Mutating a nanobody against the RimM PRC barrel domain

The starting design was a nanobody directed at the PRC barrel domain of ribosome maturation factor RimM from Listeria monocytogenes serotype 4b. Every structure and binding effect described here was computed, and nothing was measured.

Target: ENEFYFHEIIGCIVVTTDGEELGEITEILTPGANDVWVVKGSDKKEKLIPYIADVVKEININDKKITIEVMEGL

Starting nanobody: QVQLQESGGGLVQPGGSLRLSCSASGSISSMSQLGWYRQALGKQRELVANIDSGGSINYIDSVKGRFTISRDNAKNMVYLQMNSLKPEDTAVYFCNAWERIPGSPYIFDLYWGQGTQVTVSS

This is the structural model for those sequences.
Amino acid sequence: ENEFYFHEIIGCIVVTTDGEELGEITEILTPGANDVWVVKGSDKKEKLIPYIADVVKEININDKKITIEVMEGL
Amino acid sequence: QVQLQESGGGLVQPGGSLRLSCSASGSISSMSQLGWYRQALGKQRELVANIDSGGSINYIDSVKGRFTISRDNAKNMVYLQMNSLKPEDTAVYFCNAWERIPGSPYIFDLYWGQGTQVTVSS
């Protein structure tokens, strides 16, 4: 079981595998089968990122950095 | 950009009913998910009900059988019928929509309404 407390995830900066910074995780939603992270960008728009292996590639709690892949299979 | 606006909240006695409405400023027919969340004082915002683009509906256990989510794509409306209300249902209720980002099959733009207060008290 992948166990991270919400307080460990909230505040992390999300970057893509190609180097784009999407923003900071501000809220975690639990709408069903997987957690979904709310990421607030510098433009103040909010995006949802699912916590699933196809998307989340690395979680570095010590650096407050999470790496995601946005275009799977390309 | 889609804007969401809730209405229909209020004060009601235990056992009563309310119907919440959520008006969208744009089309809801292509949204990947529409839903209602609620936030009680001092608590995190929690799911109440959602409906996906395929019509699959999910409710949290505490409202199952009492609440009904529905949508009217022609009017760009989402509804939550709340029956048999209990004091534990007291919260601010938020309408929620997820819009798929083109070229990104897993990431969504997130929209919230401003919230509507529901208070269940004698």

Numbering runs sequentially along each chain, without an antibody scheme. The nanobody's CDR3 lay along a target strand, with backbone hydrogen bonds from Phe108 to target Leu48 and from Leu110 to target Glu46. Nearby, Ile107 packed against target Lys47, Ile49 and Val70, and Asp109 formed a salt bridge with target Lys47. In the framework, Tyr37 and Trp112 rested on target Leu29, Leu47 met target Pro31, and Arg45 paired with target Glu27. Below, mutated positions always belong to the nanobody and their partners to the target.

The mutant p.Ile107Glu with p.Leu110Arg gave a predicted loss against the starting design. The pose shifted, and Glu107 left Ile49 and Val70 to sit near the like-charged Asp43. Arg110 formed salt bridges with Glu27 and Glu46 but lacked the leucine's backbone bond. The new charge pairs apparently did not make up for these changes.

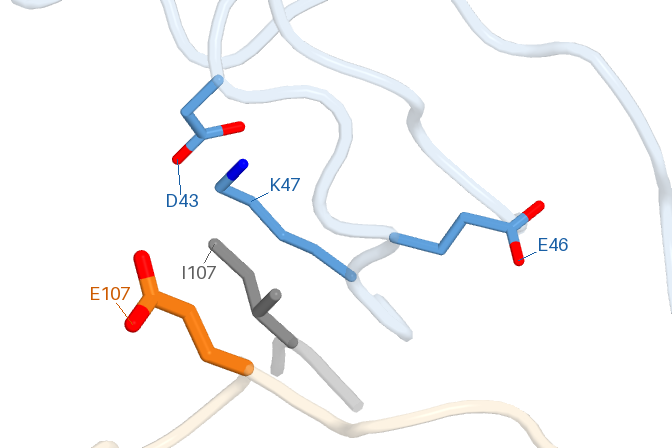
p.Ile107Glu near target Asp43, Glu46 and Lys47, with the old binder laid onto the new pose (old side chain gray, new orange, target residues blue). These views use one predicted model apiece and draw its polar contacts as dashes; some don't hold up in repeat predictions, and the text doesn't count them.

Combining p.Ser104Asn and p.Leu110Ser was computed to be unfavorable. Asn104 reached Met71, while Ser110 kept the backbone bond to Glu46 and added another hydrogen bond to it. The small serine no longer touched Val38, though either mutation could have been responsible.

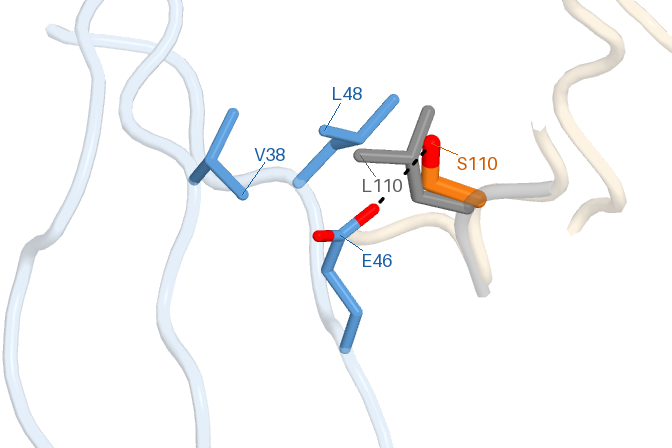
p.Leu110Ser beside target Val38, Glu46 and Leu48.

A predicted loss followed from p.Phe108Leu and p.Asp109Ser. Leu108 preserved both the backbone bond and the packing with Leu48. Ser109 gave up the Lys47 salt bridge, and neighboring Ile107 came away from Ile49, suggesting a less snug loop.

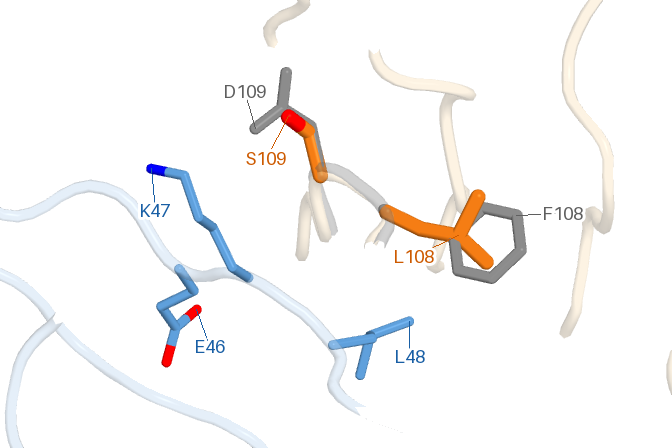
p.Phe108Leu and p.Asp109Ser with target Glu46, Lys47 and Leu48.

For p.Ile107Asp with p.Phe108Gly, the predicted loss was large. The complex could not be modelled reliably. Aspartate is a poor match for the nonpolar Ile49 and Val70, and glycine would remove the ring from Leu48 while loosening the paired backbone.

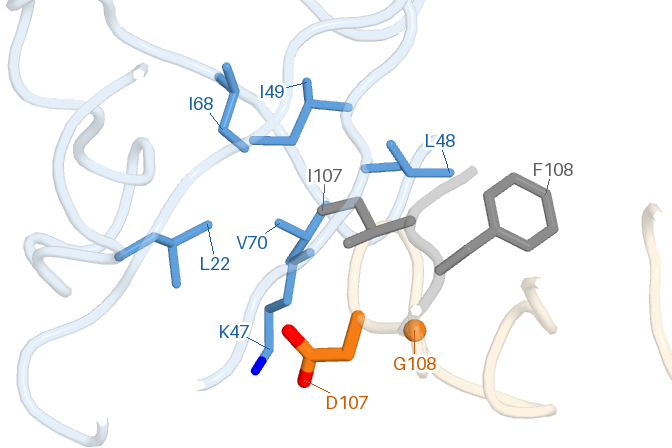
p.Ile107Asp and p.Phe108Gly laid onto the earlier pose, near target Leu48, Ile49 and Val70.

The pair p.Asn58Tyr and p.Leu110Ile was computed to be strongly unfavorable, and its placement was uncertain. Asn58, in CDR2, had only grazed Pro31, whereas Leu110 had packed on Val38, Glu46 and Leu48. The old contacts did not reveal which change mattered.

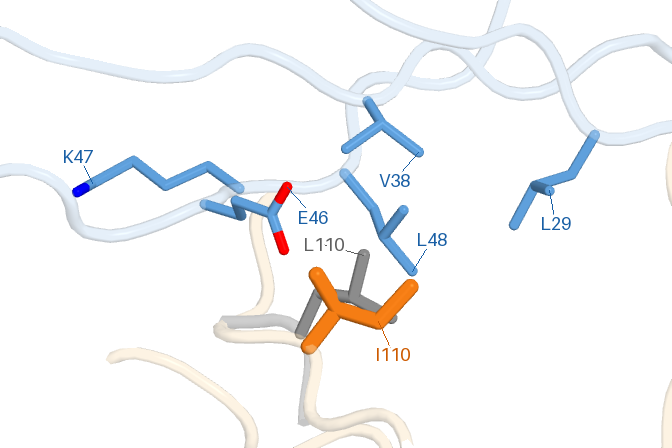
p.Leu110Ile among target Val38, Glu46 and Leu48.

The mutant p.Tyr106Leu with p.Asp109Asn produced a predicted gain and became the running best. Tyr106 had covered Pro50, Ile52, Asp54 and Val55 and hydrogen-bonded to Asp54; leucine retained only Val55. Asn109 lost the Lys47 salt bridge. The contacts did not explain the gain, but it showed that the tyrosine and the salt bridge could be given up together.

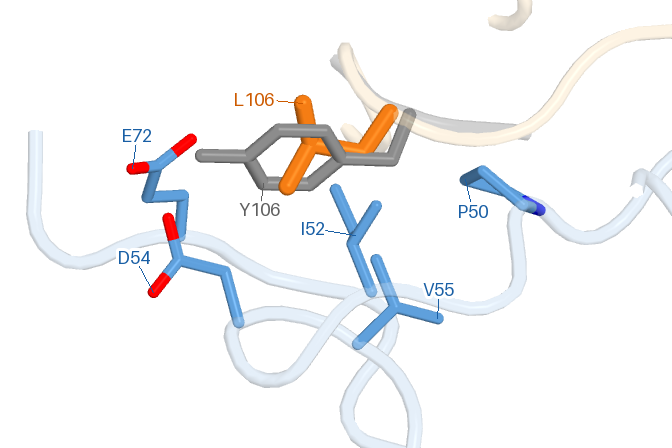
p.Tyr106Leu near target Pro50, Ile52, Asp54 and Val55.

On that background, p.Ile107Val and p.Leu110Val brought a large predicted loss. Val107 touched Lys47 and Ile49 but no longer Val70, and Val110 kept its backbone bond while losing Val38. Shortening both side chains probably left the nonpolar surface underfilled.

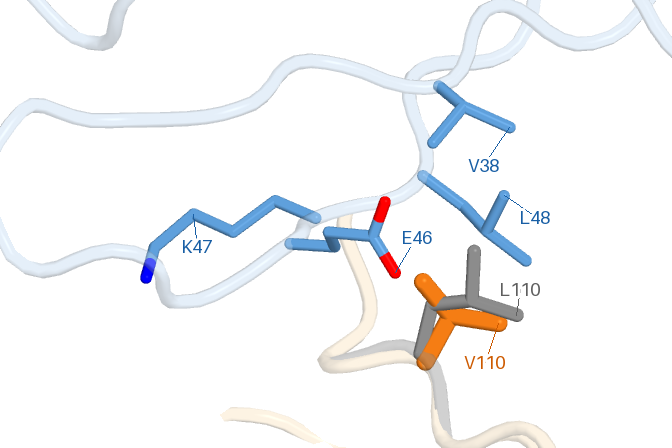
p.Leu110Val with target Val38, Glu46, Lys47 and Leu48.

Introducing p.Gly103His and p.Leu106Ile was computed to be unfavorable. Position 103 stayed at the fringe, brushing Gly73 instead of Met71. Ile106 added Pro50 to its Val55 contact, and Pro105 reached Glu72. The added packing left the result unexplained, although replacing a glycine may have strained the loop.

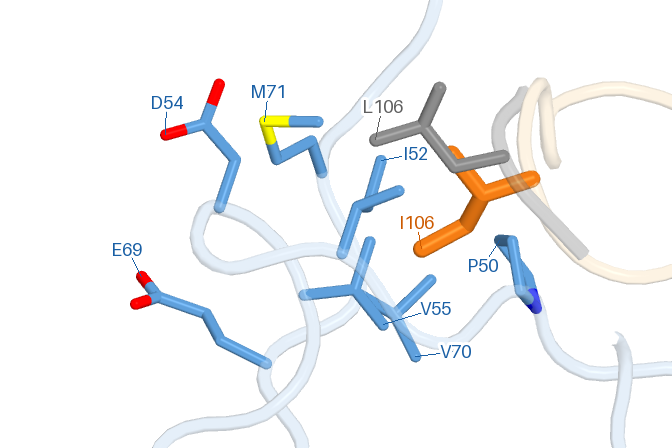
p.Leu106Ile near target Pro50 and Val55.

With p.Ser104Arg and p.Leu110Thr came a predicted gain, and both mutations entered the running best. Serine had scarcely reached Val70, but the long arginine packed on it and formed a salt bridge with Glu20. Thr110, a residue well suited to strands, lost Val38 yet kept the Glu46 backbone bond and the packing on Glu46 and Leu48. The new salt bridge was a plausible, though not isolated, cause.

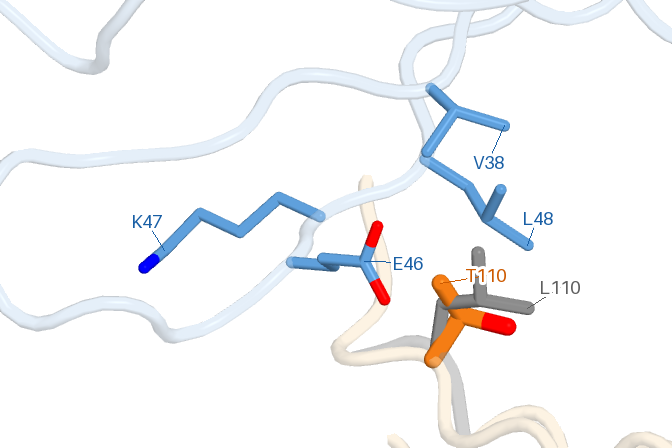
p.Leu110Thr beside target Val38, Glu46 and Leu48.

The predicted loss from p.Arg104Asn with p.Ile107Met was large. Asn104, short and neutral, lost the Glu20 salt bridge and most of its contact with Val70. Met107 still met Ile49 and Val70, which pointed toward position 104, although flexible methionine may also have fitted less well.

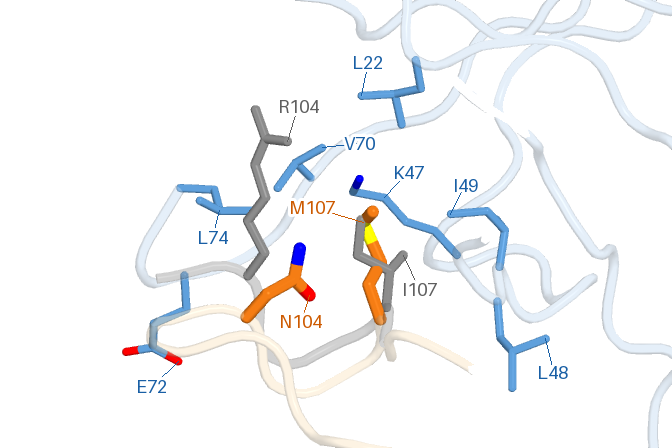
p.Ile107Met and p.Arg104Asn, with target residues including Ile49 and Val70.

Together, p.Leu106Arg and p.Ile107Glu were computed to be highly unfavorable. No dependable binding geometry emerged. Both mutations put charges where aliphatic side chains had met nonpolar partners, Val55 for position 106 and Ile49 and Val70 for position 107.

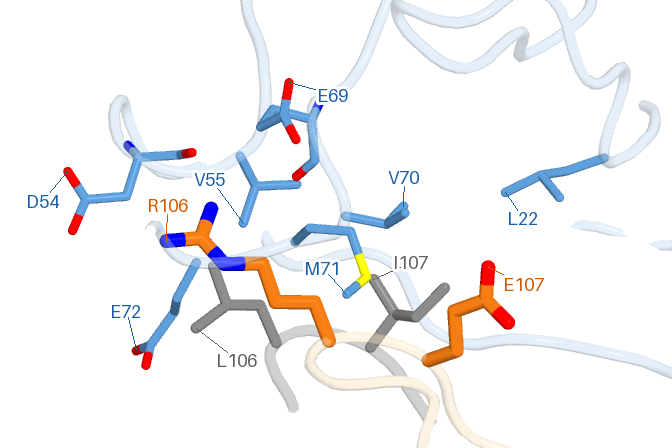
p.Leu106Arg and p.Ile107Glu laid onto the earlier pose, near target Val55, Glu69 and Val70.

The mutant p.Asn58Trp with p.Ile107Asp showed a large predicted loss, with no trustworthy pose. Burying a carboxylate against Ile49 and Val70 would be costly, consistent with the other acidic residues tried at 107. A bulky tryptophan near Pro31 may have contributed too.

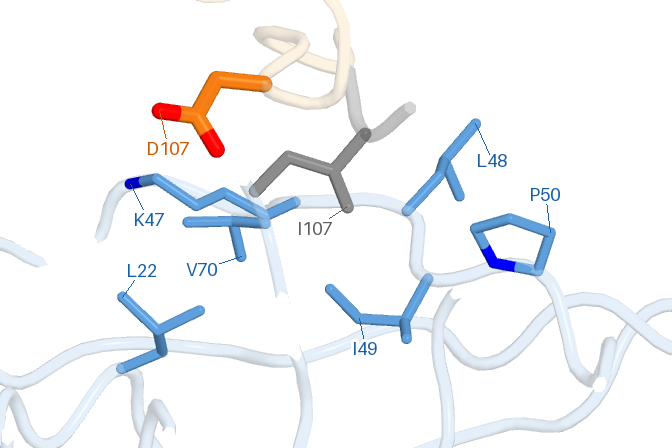
p.Ile107Asp laid onto the earlier pose, near target Leu22, Ile49 and Val70.

Pairing p.Trp98Phe with p.Phe108Ile led to a large predicted loss. Trp98 had packed on Pro31 and Leu48, and Phe108 on Leu48. Both replacements remained hydrophobic, yet the nanobody could not be placed with confidence, for reasons the earlier contacts left unclear.

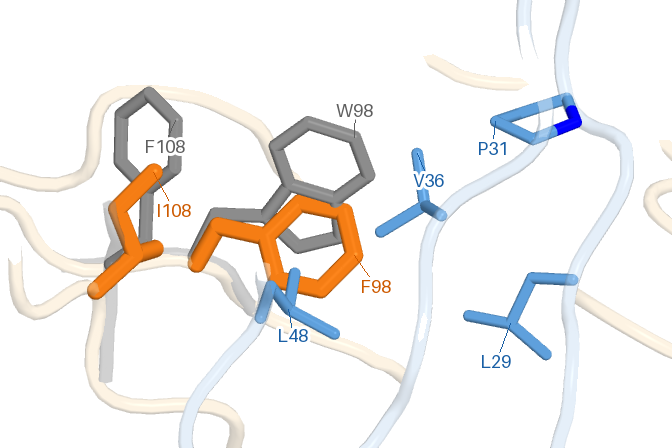
p.Phe108Ile and p.Trp98Phe laid onto the earlier pose, near target Pro31, Val36 and Leu48.

At the same positions, p.Trp98Glu and p.Phe108Arg were computed to be favorable and were carried into the running best. Glu98 retained Leu48 but lost Pro31, and Arg108 kept only the backbone bond to Leu48. Further along, Leu106 gained packing on Glu69 and Val70 and a backbone hydrogen bond to Val70. The loop may have settled better against that target strand, perhaps helped by attraction between the new opposite charges.

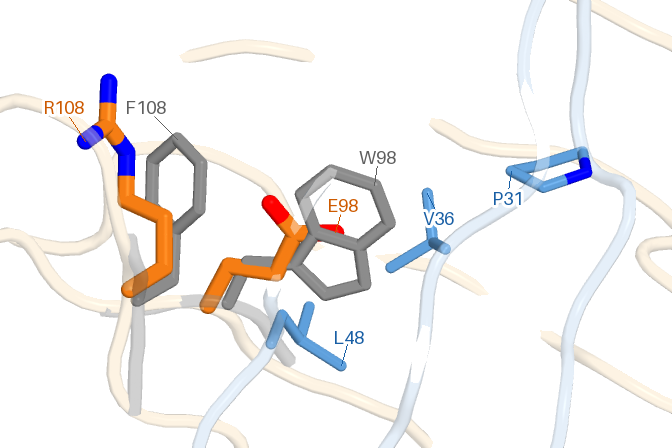
p.Phe108Arg and p.Trp98Glu with target Pro31, Val36 and Leu48.

The combination of p.Leu106His and p.Thr110Val was predicted to be about neutral, so the running best stood. Val110 reproduced the contacts of the similarly shaped threonine. His106 kept Val55 but lost the packing from Glu69 to Glu72 and the Val70 backbone bond. That so little changed cautioned against crediting those contacts alone for the preceding gain.

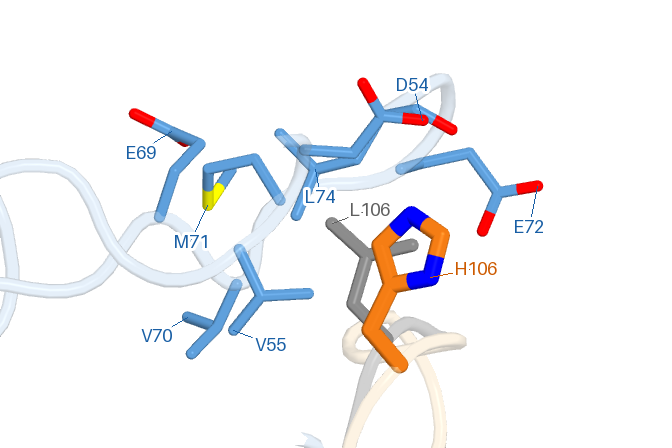
p.Leu106His near target Val55, Glu69, Val70, Met71 and Glu72.

There was a predicted loss for p.Pro105Ile with p.Leu106Phe. Ile105 gained a backbone bond to Met71 and traded Glu72 for Gly73. Phe106 lay on Pro50, Ile52, Asp54 and Val55, much as the original tyrosine had, keeping Met71 but leaving Val70. Ile107 also exchanged Ile49 for Lys47, so the larger ring or the missing proline may have displaced it.

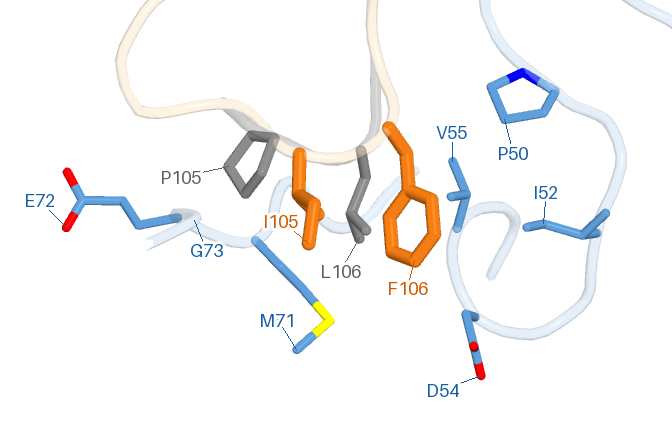
p.Leu106Phe and p.Pro105Ile, with target Pro50, Asp54, Val55 and Met71.

The mutations p.Arg104Ser and p.Thr110Ala were computed to be strongly unfavorable. Ser104 still touched Val70 but lost the Glu20 salt bridge. Ala110 kept its backbone bond and Leu48 while shedding the packing on Glu46 and Lys47, and Leu106 withdrew from Glu69 and Val70. The smaller side chains probably weakened the loop's hold at both sites.

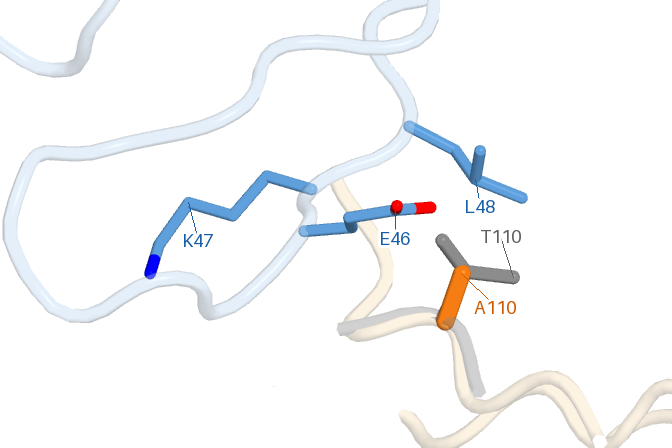
p.Thr110Ala beside target Glu46, Lys47 and Leu48.

The best design overall carried p.Trp98Glu, p.Ser104Arg, p.Tyr106Leu, p.Phe108Arg, p.Asp109Asn and p.Leu110Thr. It represented a large predicted gain over the start, with a confidently modelled interface.

Final nanobody: QVQLQESGGGLVQPGGSLRLSCSASGSISSMSQLGWYRQALGKQRELVANIDSGGSINYIDSVKGRFTISRDNAKNMVYLQMNSLKPEDTAVYFCNAEERIPGRPLIRNTYWGQGTQVTVSS

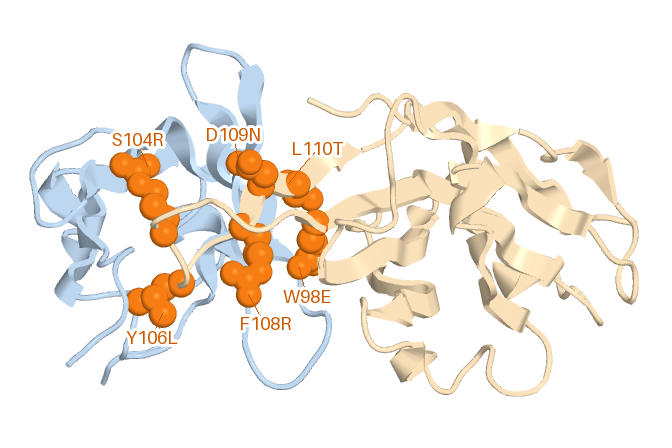
The whole final complex, with the target pale blue, the nanobody pale orange and side chains that differ from the start as orange spheres.

The predictions favored a CDR3 whose backbone paired with target Leu48 and Glu46 through positions 108 and 110, while the framework covered target Leu29 and Pro31 and paired with target Glu27. They favored isoleucine at 107, against target Ile49 and Val70, and arginine at 104, reaching target Glu20. Leucine suited 106 beside target Val55, and threonine suited 110, with histidine and valine tolerated there as a pair. Glu98 with Arg108 was preferred to the original aromatic pair, and position 109 did not need a charge.

The changes to avoid were acidic residues at 107 above all, and short replacements for Arg104. Serine or alanine at 110 and aromatic residues at 58 also appeared only in mutants with predicted losses. Because every mutant carried two mutations, these preferences for single positions remained inferences.